# Nanobody substitutions at the strand face of ribosome-binding factor A

An arginine on an exposed strand, with two tyrosines just beyond it, marks this site on bacterial ribosome-binding factor A. The binder is a 113-residue nanobody. All structures and binding effects here are computed, and however reasonable they look, none has been measured.

Target sequence: MTGRRRVYRVAEKIRELIASKLCHTADPRFAMVTITSAAISADLGEAKIYWNINGGPERAQAAQSAFESAVGFFRSHLAKELGLRTVPRLRFYYDDTLDTVAEVERLFERLSREDKEGSGSQGVE

Starting binder sequence: EVQLVESGGGVVQPGGSLRLSCVASRIILSLRSMAWYRQTPGNQRDWLATITRRGIKLYADSVKGRFTVSRDNAKNTVYLQMNSLRPEDTALYYCRDEYDDYWGQGTLVTVSS

Numbering is sequential along each chain and follows no antibody scheme. The binder's framework meets target Arg89 and Arg91, CDR2 covers target Tyr94 and the helix carrying Gln61, and CDR3 reaches target Lys48 and Tyr93. Each mutant is built on the running best, initially the starting design. Target residues are always labelled as such; all others are the binder's.

## Ser33 to Val, Lys57 to Tyr, Glu98 to Tyr

The binder bearing these substitutions is predicted to engage the target far less tightly than the running best. Ser33 and Glu98 originally rest against target Tyr93, and Glu98 forms a salt bridge with target Arg91. The mutant has no reliable pose, so the cause is unresolved.

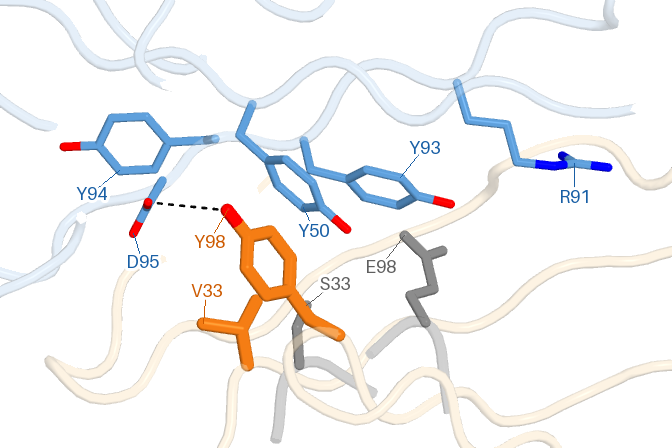
Glu98 to Tyr and Ser33 to Val with target Arg91 and Tyr93, with old side chains gray, new ones orange and target residues blue. In every panel, a dashed line is a polar contact in that particular model; the text goes by what most predictions agree on, which may be fewer bonds.

## Ile51 to Leu, Thr52 to Val, Arg54 to Ala, Tyr59 to Glu

Predicted affinity is far lower for this mutant, which cannot be placed with confidence. Valine lacks the hydroxyl with which Thr52 can bond to target Asp96, and alanine cannot replace Arg54's salt bridge to target Asp99. Either loss may contribute.

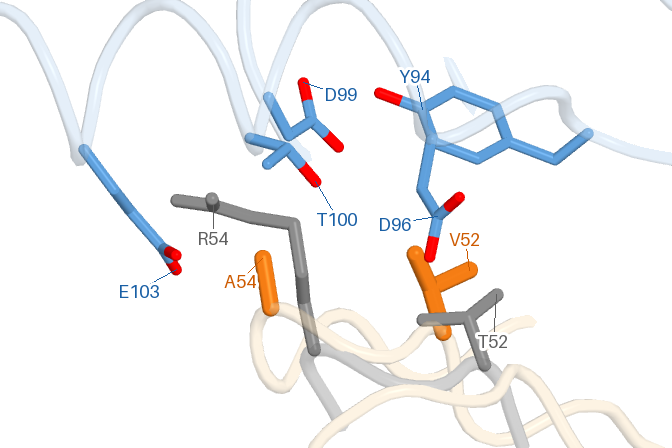
Arg54 to Ala and Thr52 to Val with target Tyr94, Asp96 and Asp99.

## Leu58 to Phe

Leu58 to Phe seems to hurt predicted binding. This CDR2 leucine lies against target Ala60, Gln61 and Tyr94, and the ring additionally reaches target Gln64. The binder shifts, however, and Thr50 loses its hydrogen bond to target Arg91, suggesting that the bulk needs accommodating elsewhere.

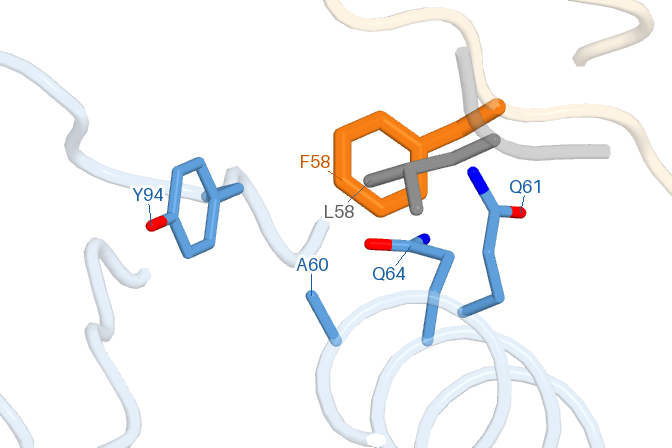
Leu58 to Phe with target Ala60, Gln61, Gln64 and Tyr94.

## Glu98 to Gln

Carrying Glu98 to Gln, the binder forms a stronger predicted interaction and becomes the running best. The neutral CDR3 amide gives up the salt bridge to target Arg91 but stays against target Tyr93, while its backbone hydrogen bond moves from target Lys48 to Tyr50. Framework Tyr37 now lies against target Arg91 and bonds to target Tyr93. Removing the charge may permit a better seating on the strands.

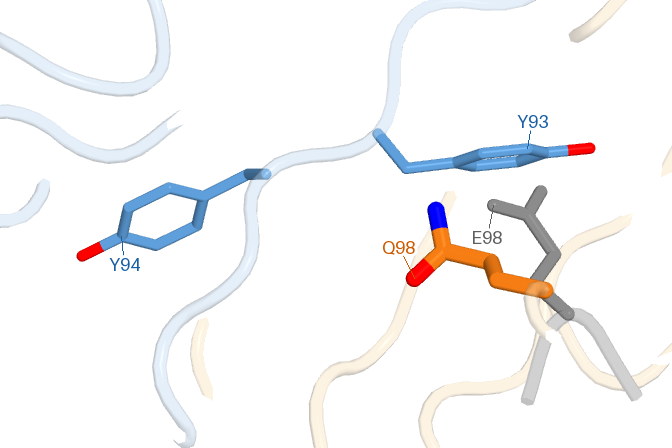
Glu98 to Gln with target Tyr93 and Tyr94, the old binder overlaid on the new pose.

## Leu58 to Phe, with Gln98 present

The binder bearing Leu58 to Phe is predicted to engage far less tightly than the running best. The ring again reaches target Gln64 and the pose moves, this time separating Thr52 from target Tyr94 and Asp96. The added contact apparently does not repay that disruption.

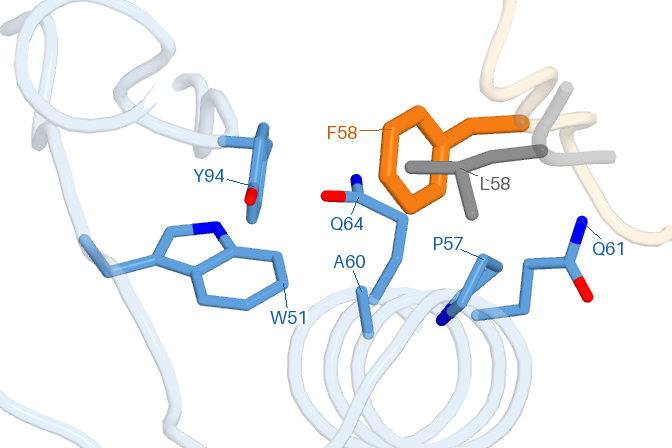
Leu58 to Phe with target Ala60, Gln61, Gln64 and Tyr94.

## Ile56 to Tyr, Leu58 to Phe, Arg96 to Ile

Predicted affinity is similar, and the running best stays. Both rings extend CDR2's coverage of the target, Tyr56 adding target Gly56 and Ala60. Ile96 makes no lasting contact, giving up arginine's salt bridge to target Glu46 but also its likely repulsion from target Lys48 and Arg91. Gains and losses may cancel.

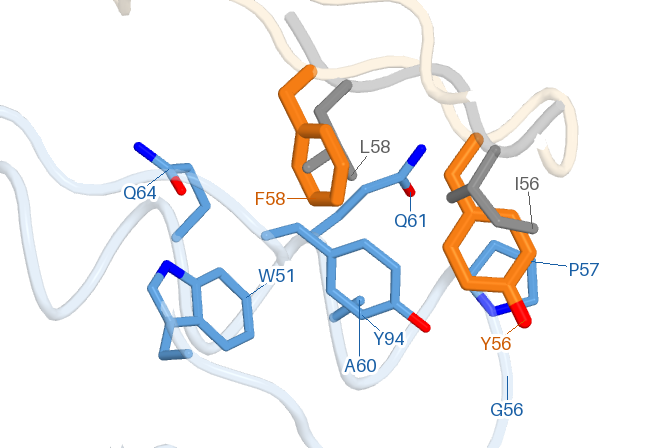
Leu58 to Phe and Ile56 to Tyr with target Pro57, Ala60, Gln64 and Tyr94.

## Leu31 to Glu, Asp100 to Arg, Asp101 to Tyr

These substitutions seem to hurt predicted binding greatly, leaving no dependable pose. Asp101's salt bridge to target Lys48 is removed and a positive charge is introduced near that lysine, a plausible but unisolated cause.

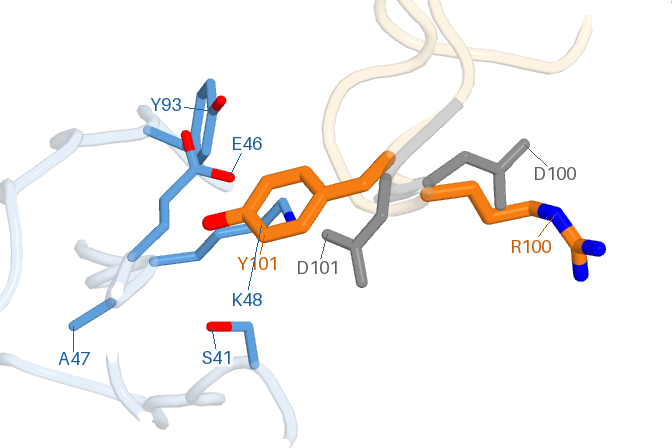
Asp101 to Tyr and Asp100 to Arg with target Glu46 and Lys48, the mutant overlaid on the earlier pose.

## Ile28 to Arg, Ser33 to Arg, Tyr59 to Trp, Asp100 to Glu

This mutant forms a far weaker predicted interaction. Where Ser33 only grazes target Asp96, Arg33 in CDR1 forms salt bridges with target Asp95 and Asp96, and Trp59 adds packing against target Gln61. The pose shifts, but these apparently favorable contacts do not explain the decline.

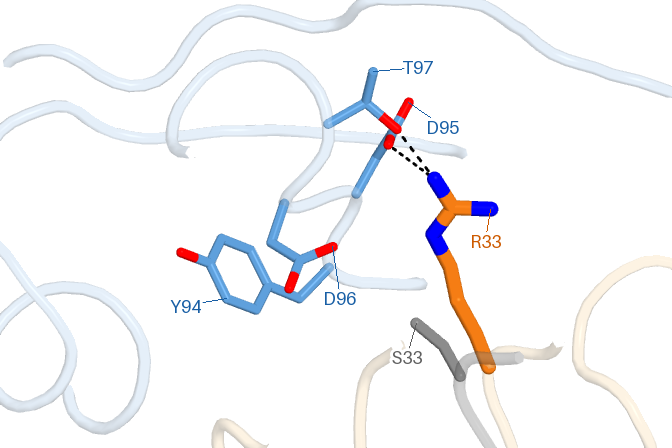
Ser33 to Arg with target Asp95, Asp96 and Thr97.

## Arg96 to Ile

The binder bearing Arg96 to Ile alone is predicted to engage less tightly. This CDR3 position loses its salt bridge to target Glu46 and hydrogen bond to target Tyr93, which isoleucine merely brushes. In this pose, relief from nearby positive charges appears insufficient compensation.

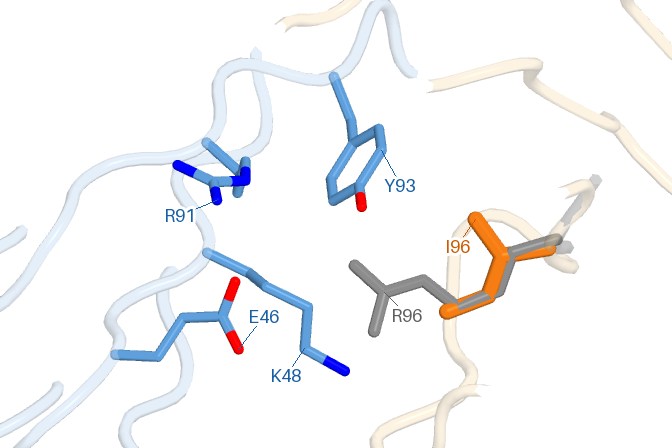
Arg96 to Ile with target Glu46, Lys48, Arg91 and Tyr93.

## Ile56 to Tyr

With Ile56 to Tyr, predicted affinity is lower. The ring keeps target Pro57 and Tyr94 and adds target Gly56 and Ala60, but the links from Thr52 to target Asp96 and from Arg96 to target Glu46 disappear. All the substitutions of the earlier neutral trio are thus unfavorable alone, so their effects are not additive.

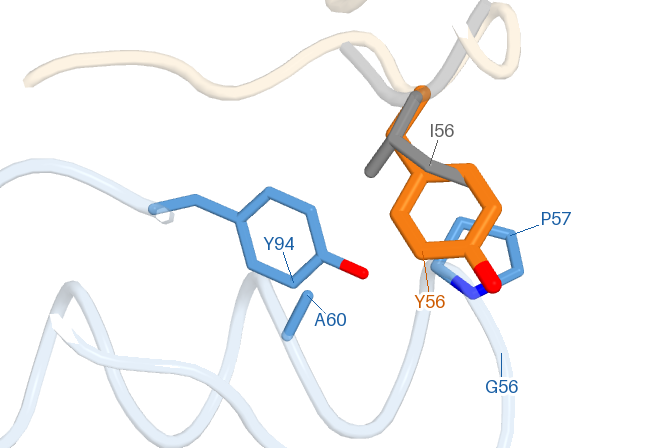
Ile56 to Tyr with target Gly56, Pro57, Ala60 and Tyr94, the old binder overlaid on the new pose.

## Ile28 to Ala, Leu58 to Tyr, Tyr99 to Phe, Asp101 to Asn

This set seems to hurt predicted binding severely, and no credible pose emerges. Phe99 lacks the hydroxyl available to bond with target Asp95, and Asn101 lacks the charge that pairs with target Lys48. Their separate effects are unknown.

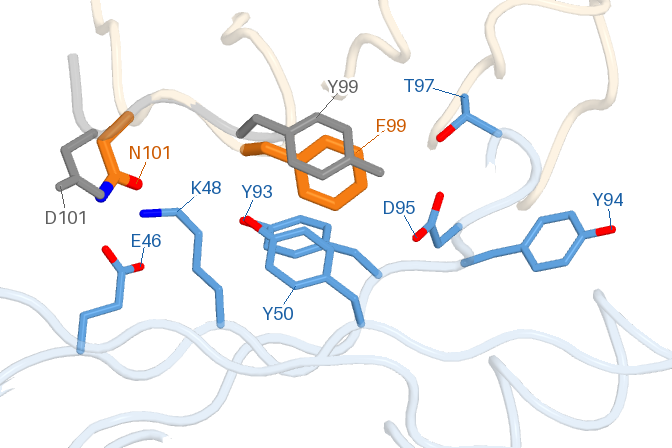
Tyr99 to Phe and Asp101 to Asn with target Lys48, Tyr50 and Asp95, the mutant overlaid on the earlier pose.

## Leu31 to Pro, Arg54 to Tyr, Arg96 to Lys, Tyr99 to Pro

Carrying these substitutions, the binder forms a far weaker predicted interaction, with uncertain placement. Pro99 removes the ring resting on target Tyr50, and either proline could distort its loop.

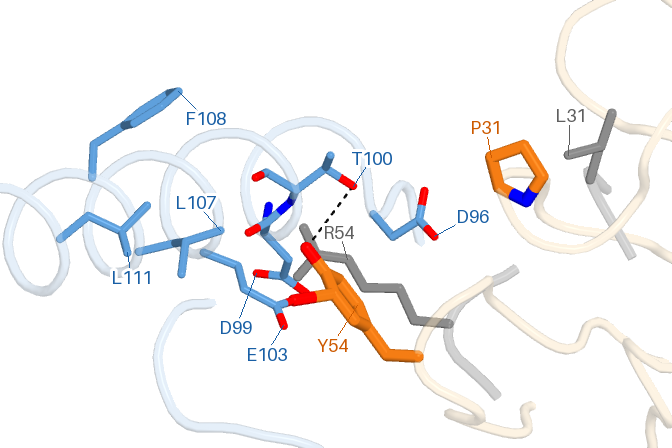
Arg54 to Tyr and Leu31 to Pro with target Asp96, Asp99 and Glu103.

## Arg54 to Thr, Leu58 to Ser, Gln98 to Trp, Asp101 to Tyr

This mutant is predicted to engage far less tightly and lacks a trustworthy pose. Serine offers little of Leu58's hydrophobic surface to target Tyr94, tryptophan may crowd target Tyr93, and tyrosine cannot form the salt bridge to target Lys48.

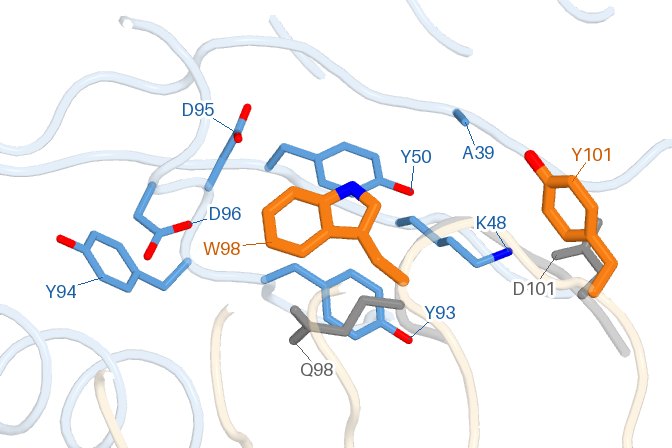
Gln98 to Trp and Asp101 to Tyr with target Lys48, Tyr50 and Tyr93, the mutant overlaid on the earlier pose.

## Leu58 to Phe, Arg96 to Ile, Asp100 to Ser

Predicted affinity is higher, making this mutant the running best. Phe58 again reaches target Gln64, and in a shifted pose Ile96 now lies against target Arg91. Asp100 only skims target Lys48, whereas the backbone of Ser100 bonds to target Arg91, as does that of Asp97. Replacing a like charge with a nonpolar side chain may let CDR3 close around this arginine, although the gain belongs to the combination.

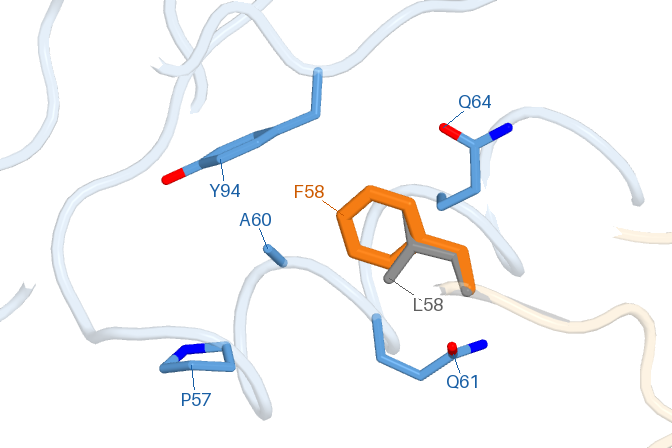
Leu58 to Phe with target Ala60, Gln61, Gln64 and Tyr94, the old binder overlaid on the new pose.

## Thr52 to Asn, Arg53 to Gln, Ile56 to Arg, Ile96 to Thr

These substitutions seem to hurt predicted binding greatly, and the pose is unresolved. Gln53 cannot keep the salt bridge to target Asp96, and Thr96 offers less nonpolar surface to target Arg91, but neither is tested alone.

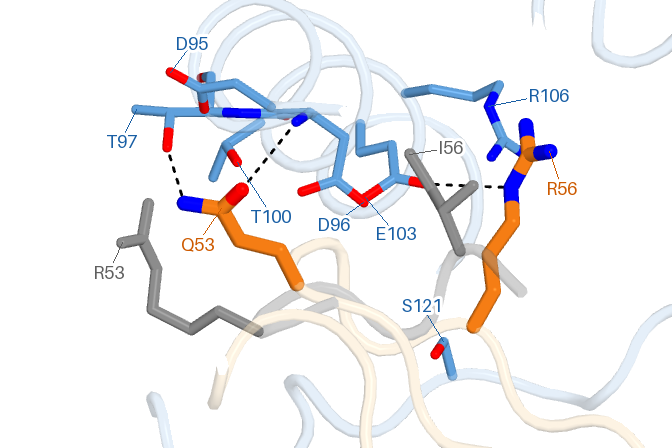
Arg53 to Gln and Ile56 to Arg with target Asp95, Asp96 and Thr97.

## Ile56 to Tyr, with Phe58, Ile96 and Ser100 present

Carrying Ile56 to Tyr, the binder forms a far weaker predicted interaction. The ring settles on target Pro57, which isoleucine hardly reaches, but the binder moves. Arg54 leaves target Asp96, and Arg45 approaches the like charge of target Arg91. Neighboring rings at 56 and 58 may fit poorly in this background.

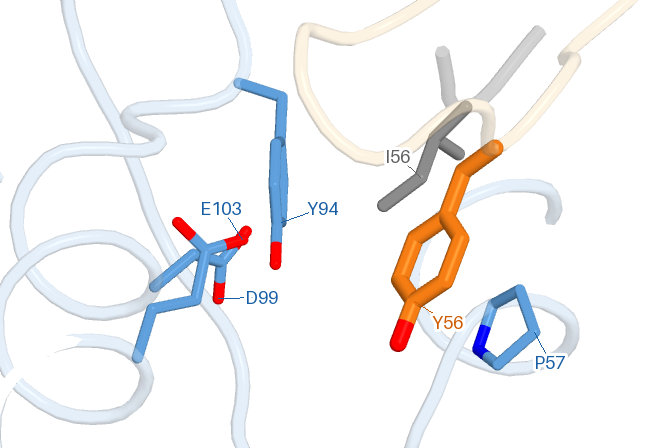
Ile56 to Tyr with target Pro57 and Tyr94.

## Leu29 to Arg, Arg32 to Ile, Ile56 to Tyr, Phe58 to Leu

The binder bearing these substitutions is predicted to engage more tightly and becomes the running best. Tyr56 now rests against both target Pro57 and Tyr94, while Leu58 gives up target Gln64 and Arg53 loses its salt bridge to target Asp96. The smaller leucine may leave room for the tyrosine. The CDR1 substitutions make no persistent contact, though indirect effects remain possible.

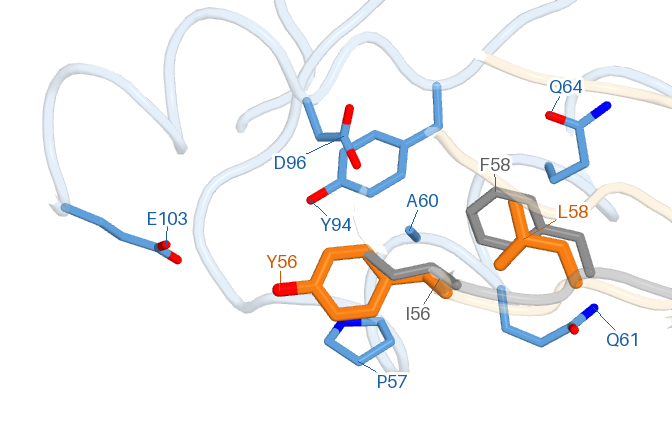
Phe58 to Leu and Ile56 to Tyr with target Pro57, Ala60, Gln61 and Tyr94.

## Thr52 to Ser, Arg53 to Gln, Asp101 to Glu

Predicted affinity is far lower. Ser52 retains the hydrogen bond to target Asp96 and Gln53 gains contact with target Thr97. Glu101, however, loses aspartate's salt bridge to target Lys48 and its contact with target Ser41, while Tyr37 and Asp97 lose their contacts with target Arg91. The longer acid may fit poorly, but it is not tested alone.

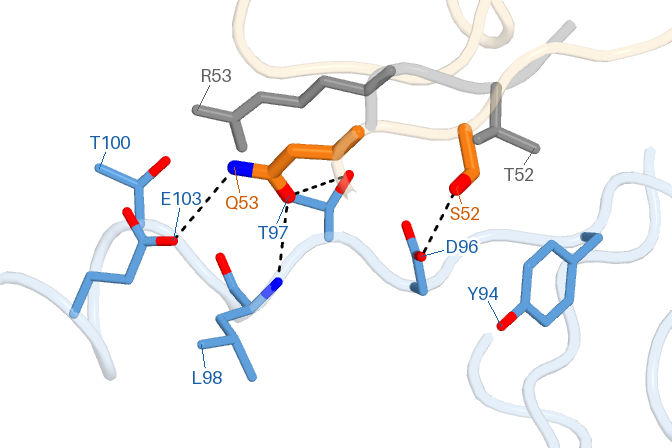
Arg53 to Gln and Thr52 to Ser with target Tyr94, Asp96 and Thr97.

## The resulting design and what the target favors

The overall best carries Leu29 to Arg, Arg32 to Ile, Ile56 to Tyr, Arg96 to Ile, Glu98 to Gln and Asp100 to Ser. Its interface is modelled with confidence, and its predicted binding is far stronger than that of the starting design.

Final binder sequence: EVQLVESGGGVVQPGGSLRLSCVASRIIRSLISMAWYRQTPGNQRDWLATITRRGYKLYADSVKGRFTVSRDNAKNTVYLQMNSLRPEDTALYYCIDQYSDYWGQGTLVTVSS

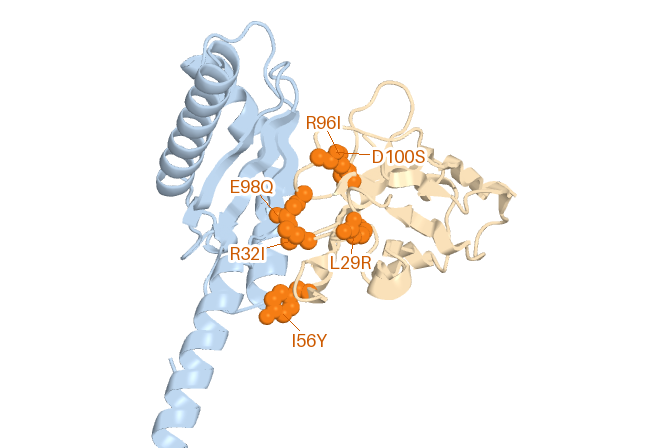
The whole final complex, with the target pale blue, the binder pale orange and side chains that differ from the start as orange spheres.

The predictions favor surrounding target Arg91 with nonpolar and aromatic side chains (Ile96, Tyr37, Trp103) and backbone hydrogen bonds from positions 97 and 100. Beside target Tyr50 and Tyr93, they favor neutral Gln98, the only gain traced to a single substitution, with the Tyr99 ring against target Tyr50. Aspartate at 101 suits target Lys48; every mutant replacing it fares far worse, although always with other changes.

In CDR2, the predictions favor Tyr56 together with Leu58 over target Pro57, Ala60, Gln61 and Tyr94, and a small hydroxyl side chain at 52 for target Asp96. Framework Trp47 covers target Gln64 and Glu68. The predictions disfavor adding a ring at 56 or 58, or removing Arg96, in isolation. Extra contacts or salt bridges are no assurance of a predicted gain here, so each substitution is best judged with its neighbors and the pose they produce together.